# Interface changes in a minibinder against chemotaxis protein CheW

The target was the chemotaxis protein CheW from Cyanophyceae.

Target sequence: MLMLLFHVGDNLYALDSSQVVEVIAMVALRKIYHVPEYVAGFFNYHGTIVPVIDLCNLIGGITCRPRFSTRIVMVNYTAEDGRQTRLGLMAERVTETLTRPDIDSKNAPVASNVSYLGEMFMDELGIIQLIHWEHLITEAQHASLLAGGSIETNGARSN

Starting binder sequence: MVIVKVIRAKSNGRLFGIVKAKNPDRPDDEGKIVAFKAFPEDEEEEMLEYIKKAVENAIKELQ

Structure prediction before any mutation:
Amino acid sequence: MLMLLFHVGDNLYALDSSQVVEVIAMVALRKIYHVPEYVAGFFNYHGTIVPVIDLCNLIGGITCRPRFSTRIVMVNYTAEDGRQTRLGLMAERVTETLTRPDIDSKNAPVASNVSYLGEMFMDELGIIQLIHWEHLITEAQHASLLAGGSIETNGARSN
Amino acid sequence: MVIVKVIRAKSNGRLFGIVKAKNPDRPDDEGKIVAFKAFPEDEEEEMLEYIKKAVENAIKELQ
Repeated sequence: MLMLLFHVGDNLYALDSSQVVEVIAMVALRKIYHVPEYVAGFFNYHGTIVPVIDLCNLIGGITCRPRFSTRIVMVNYTAEDGRQTRLGLMAERVTETLTRPDIDSKNAPVASNVSYLGEMFMDELGIIQLIHWEHLITEAQHASLLAGGSIETNGARSN
Repeated sequence: MVIVKVIRAKSNGRLFGIVKAKNPDRPDDEGKIVAFKAFPEDEEEEMLEYIKKAVENAIKELQ
């Protein structure tokens, strides 16, 4: 499993890269109102309006700082019915990749009552916690509807 | 310093072009991933061009 590492405060987290499209630099985001604070906004990604979730705010309650190592990880979630949702994940200190044998998340204890927090594992870099970003899809779809509603009325296609 | 990685994912055969940049003159610079992109299995040439541009940009930035 190829994983992309990032930081929230002093803690190290990992994203499974199997559905990562690319990592991009910070871009200007347009604000979405009436959404949780961890929804950072949306932007036009190659002709598609994509919402961005701030993982530092979501996990640690503090908005990502706009440092050079702060990045947006673009992911494409494919549902079991083939429907696709595109999402940006903003994260600090996106500095490294890690390859590990596949982790059986069914056997890992739930780290909390928060569904996006996955198993913890030991590495020479320290304790790393996997993030199940696919559990954020409901909030991303809601944000996409709010953002896309203003765009779809002008003939934009959600592909 | 610019580090390039090319990885083939075993699960779906996708190719990953990865570029990391670190300023060796700054000991507190942990580096950063400046380019990371997935490509279909049959788009190796597209991945190599992406990496080439990412390396060129990273070298300019480190100067």

All structures and binding outcomes described here were predicted by computation, and none was measured.

## Strand 3 and the adjoining loop

The first variant combined the binder changes E30->Q and I33->N and was predicted to be a poorer binder than the starting sequence, which remained the working design. Loop residue E30 had formed a salt bridge with target R93. I33, in strand 3, had rested against target T95 and E96 while its backbone hydrogen-bonded to target R71 and V94. The variant could not be placed reliably on CheW. Loss of the charge, the nonpolar side chain or both may have been responsible.

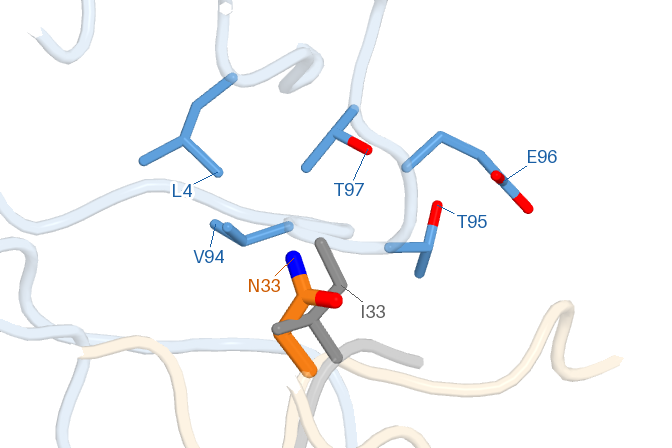
I33->N is shown near target V94, T95 and E96, with the old side chain gray, the new one orange and target residues blue. In every panel, a dashed line is a polar contact in that particular model; the discussion ignores those that don't recur across predictions.

Together, I33->L and F36->Y likely disfavored complex formation. Binder F36, also in strand 3, had lain among target L2, L4, S17, V20, V23 and T97, with its backbone paired to V23. No dependable arrangement emerged for the variant. A tyrosine hydroxyl may be hard to accommodate in this largely nonpolar site, but leucine also altered the branching at position 33, so neither change could be singled out.

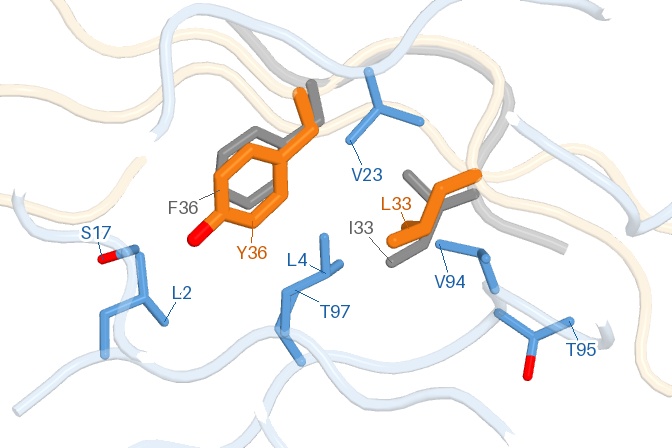
F36->Y and I33->L are shown with target L2, L4, S17, V23, V94, T95 and T97.

## Strand 2 and the helix

On this prediction, I18->L in strand 2 would leave binding about the same. Isoleucine had leaned on target T97, which leucine only grazed. Binder V34 gained contact with target R71, while binder F36 lost contact with target L2 and L4. These shifts may have roughly offset one another, and the change was not kept.

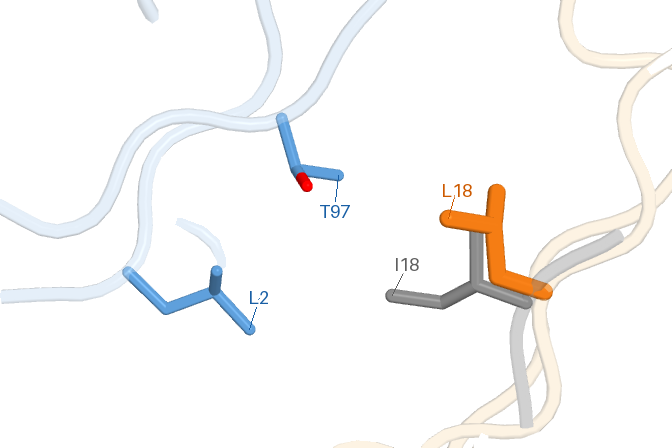
I18->L is shown beside target L2 and T97.

Against the working design, Y50->H in the helix was predicted to give a poorer binder. Tyrosine had made only glancing contact with target E22, and the variant's position on CheW was uncertain. So marginal a contact did not explain the result, although the larger ring may have helped support the binder's own fold.

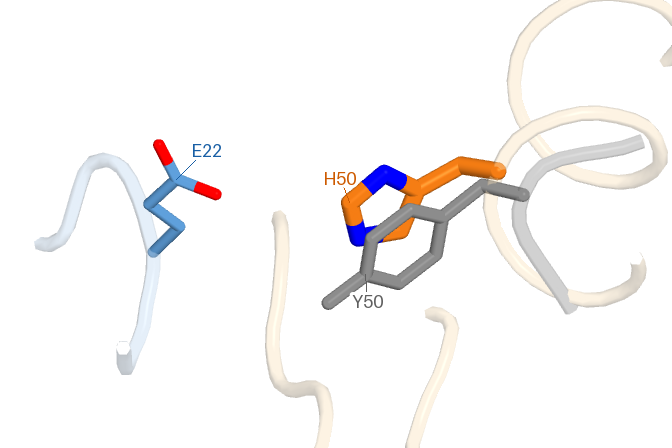
Y50->H is shown beside target E22.

## The face of the binder's sheet

F36->Q likely disfavored complex formation to a large degree. Glutamine put a flexible, polar amide where the phenyl ring had met target L2, L4, V20 and V23, and no reliable complex was obtained. Because this change was made alone, it suggested that nonpolar bulk at position 36 was an important part of the interface.

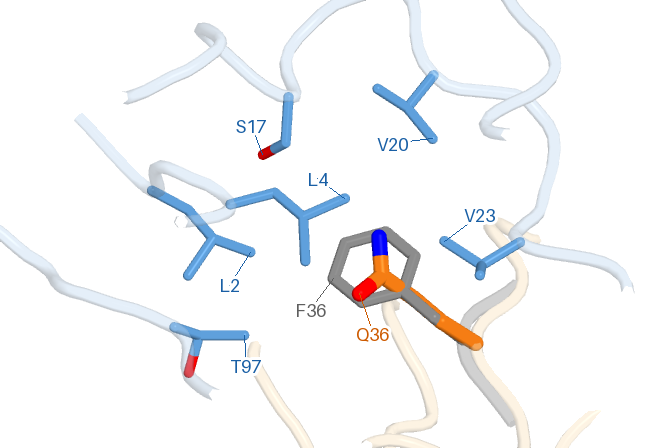
F36->Q is shown among target L2, L4, S17, V20, V23 and T97, with the variant laid onto the earlier design's pose.

I33->E would, by the prediction, make binding much weaker. Isoleucine had lain against target T95 and E96, whereas the glutamate variant had no well-defined placement. A carboxylate is costly to remove from water, and here it would also have approached the negative charge of target E96. Either effect could account for the loss.

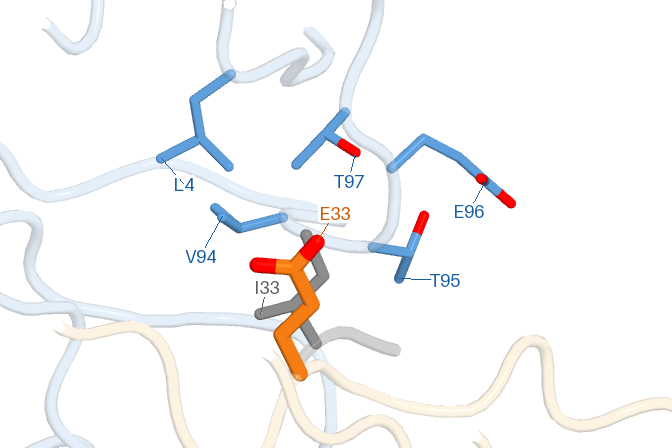
I33->E is shown with target L4, V94, T95, E96 and T97.

The pair I18->N and F36->I was predicted to yield a far poorer binder than the working design. Both original residues had touched target T97, and F36 had also covered the neighboring leucines and valines. The new contacts could not be established. Isoleucine kept position 36 nonpolar but lacked the ring's breadth, while asparagine made position 18 polar, so either may have undermined the packing.

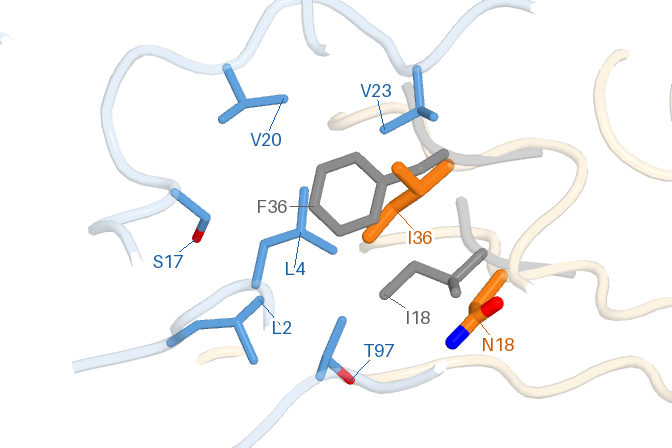
F36->I and I18->N are shown with target L2, L4, S17, V20, V23 and T97.

F16->H, in strand 2, likely favored complex formation, and this variant became the working design. Histidine kept the contact that phenylalanine had made with target L2, which binder S11 now also reached and binder I7 no longer did. Binder K5 lost its salt bridge to target E96, and binder K20 its hydrogen bond to the backbone of target T95. These contacts did not readily explain the gain, though a smaller, more polar ring might suit a partly exposed position.

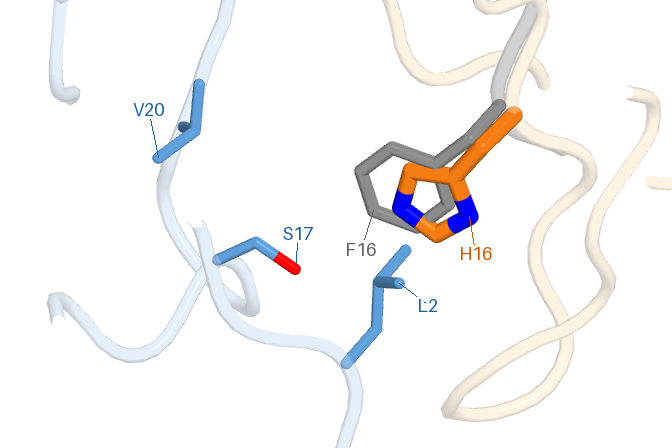
F16->H is shown near target L2, S17 and V20.

With I33->V, predicted binding was essentially no different, and isoleucine was retained. Valine preserved the contacts with target V94, T95 and E96 and the backbone pairing with V94. The backbone hydrogen bond to target R71 disappeared, while binder I18 gained contact with target L2. Valine and isoleucine are both nonpolar, beta-branched residues well suited to strands, which may explain why this exchange was tolerated when glutamate was not.

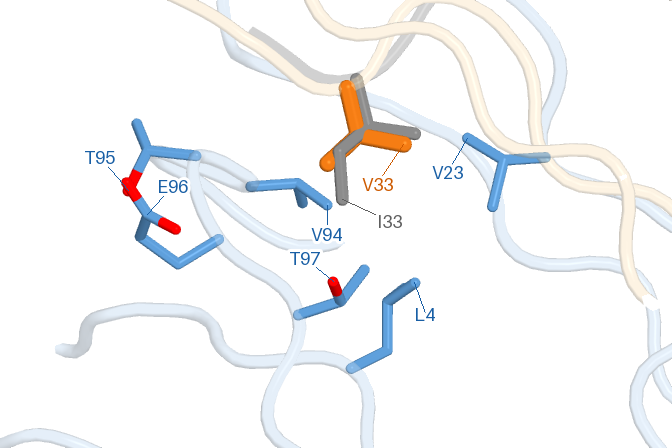
I33->V is shown with target L4, V23, V94, T95, E96 and T97.

## The region around target F68 and T95

G31->N and K32->I, where the loop enters strand 3, were together predicted to give a far better binder, and both were carried forward. Position 31 only brushed the target before and after. Binder K32 had lain against target F68 and S69, whereas I32 met target T95, and binder E30 and I33 now contacted F68. Binder K20 gained a hydrogen bond to target T97. The salt bridge from E30 to target R93 was lost, as was the packing of binder S11 and I18 against target L2 and T97, respectively.

The segment appeared to have settled differently, perhaps because isoleucine favors a strand and can meet the methyl group of threonine. Replacing glycine may also have restricted the loop, so the gain could not be assigned to either change.

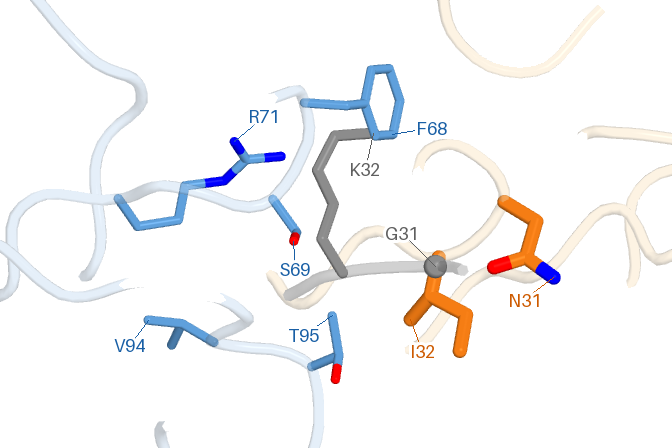
K32->I and G31->N are shown with target F68, S69, R71, V94 and T95.

The combination of E30->N in the loop and V34->I in strand 3 likely disfavored complex formation and was not kept. N30 still touched target F68 and added a hydrogen bond to its backbone. I34 reached target V94 as well as T95, which valine had already contacted, and binder R26 also met F68. The added contacts did not explain the decline, showing that a more extensive interface need not be predicted to bind more tightly.

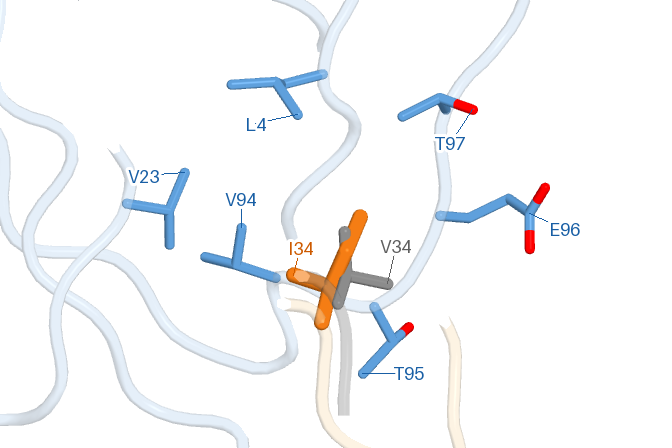
V34->I is shown with target L4, V23, V94, T95, E96 and T97.

On this prediction, I32->N with V34->Y would make binding weaker. Both positions gave up target T95 for target F68. N32 hydrogen-bonded to the F68 backbone and touched target S69, and the Y34 backbone bonded to target R71. Binder E30 and I33 lost F68, binder K20 switched from target T97 to the T95 backbone, and binder R14 gained contacts with target S17 and S18. The new polar bonds perhaps failed to compensate for the lost nonpolar packing around T95.

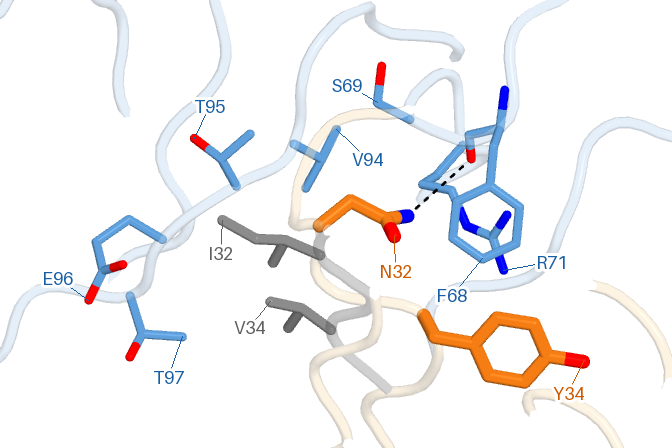
I32->N and V34->Y are shown with target F68, S69, R71 and V94 through T97.

## Strands 2 and 3 along target L2 and S17 to V23

H16->W with K37->Y was predicted to leave a far poorer binder than the working design. In that design, H16 lay just within reach of target S17, and K37 in strand 3 rested against target E22. The variant could not be positioned with confidence. Tryptophan may have been too bulky, or tyrosine may have sacrificed a useful positive charge beside the glutamate.

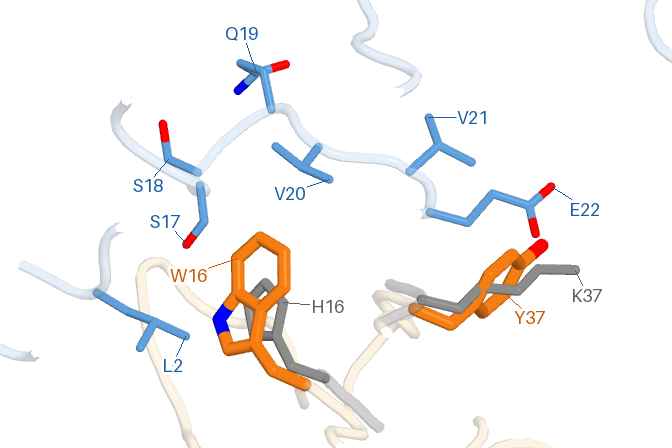
H16->W and K37->Y are shown with target L2 and S17 through E22.

I18->L, now made alongside H16, N31 and I32, likely favored complex formation and entered the working design. Isoleucine had only skimmed target L2, whereas leucine lay against both L2 and target T97. Binder R14 also gained a hydrogen bond to the backbone of target S17 and contact with target S18. The same change had earlier made little predicted difference, suggesting that the intervening changes had repositioned strand 2 so that leucine's shape became useful.

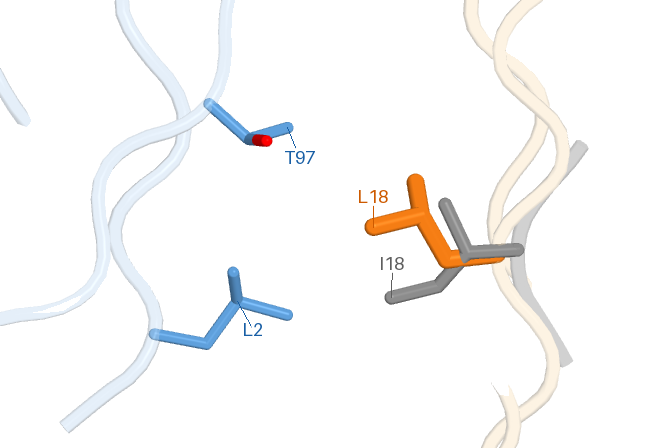
I18->L is shown with target L2 and T97.

A38->P in strand 3 and N57->E in the helix would together make predicted binding much weaker. Alanine had formed a backbone hydrogen bond with target V21, whereas proline only grazed target V20 and V21. Position 57 had no consistent target contact in either form. Binder F36 gained contact with target L4 and T97, but binder R14, K20 and E30 lost their links to target S17, T97 and F68, respectively. Proline lacks an amide hydrogen and distorts strands, making it a plausible cause, although it was not tested alone.

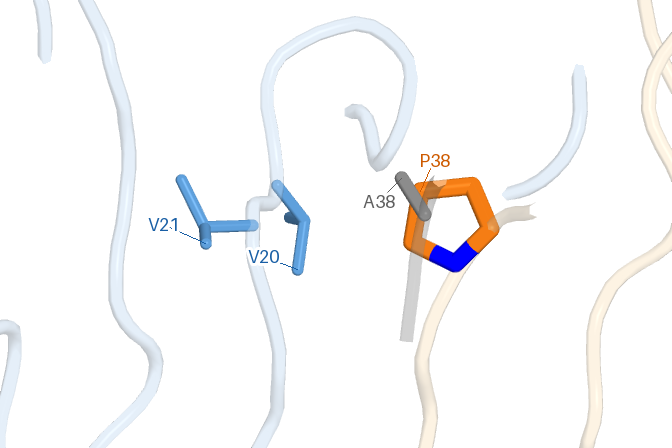
A38->P is shown beside target V20 and V21.

V34->D and K37->R, both in strand 3, likely disfavored complex formation by a wide margin. Valine had contacted target T95 and lysine target E22, but no trustworthy arrangement was found for the variant. Arginine preserved the positive charge, whereas aspartate introduced a charged, poor strand former at a nonpolar contact. Aspartate was therefore the likelier cause on chemical grounds, though the two were not separated.

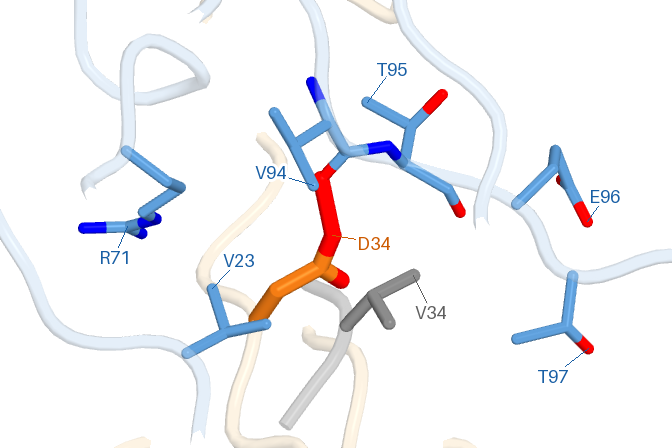
V34->D is shown with target V23, R71, V94, T95, E96 and T97.

## The interface as a whole

The best design overall carried F16->H, I18->L, G31->N and K32->I. It was predicted to bind far better than the starting design, and its interface was modelled with confidence.

Final binder sequence: MVIVKVIRAKSNGRLHGLVKAKNPDRPDDENIIVAFKAFPEDEEEEMLEYIKKAVENAIKELQ

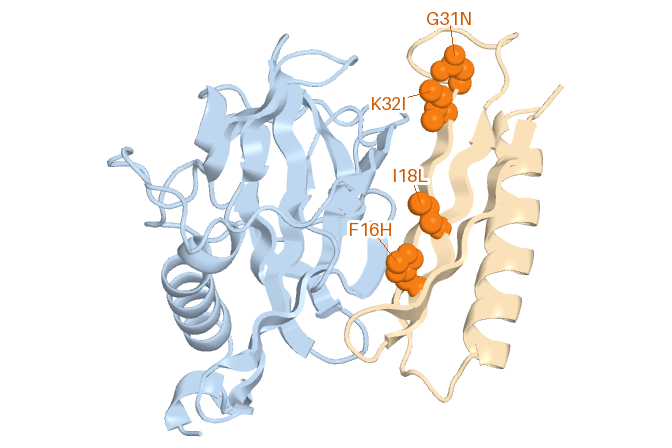
The whole final complex is shown with the target pale blue, the binder pale orange and the side chains that differ from the start as orange spheres.

The predictions favored a binder whose strand 3 paired with the target backbone, through F36 to target V23 and A38 to target V21. Phenylalanine was preferred at position 36, covering target L2, V20 and V23. Nonpolar, beta-branched residues suited positions 32 to 34, with I32 and V34 against target T95 and I33 against target F68, although I32 was introduced only together with N31. Binder E30 and L62 also contacted F68, and binder K37 lay beside target E22.

On strand 2, the predictions favored histidine at position 16 near target L2 and, once the other changes were present, leucine at 18 spanning target L2 and T97. Binder R14 hydrogen-bonded to the backbone of target S17, S18 and V20, and binder K20 to target T97, though neither was varied.

Single changes argued against glutamine at 36, glutamate at 33 and histidine at 50. Paired changes argued less directly against proline at 38, aspartate at 34, asparagine at 32 with tyrosine at 34, and bulky aromatics at 16 and 37. Overall, the predictions favored intact strand pairing and well-fitted nonpolar side chains over simply adding contacts.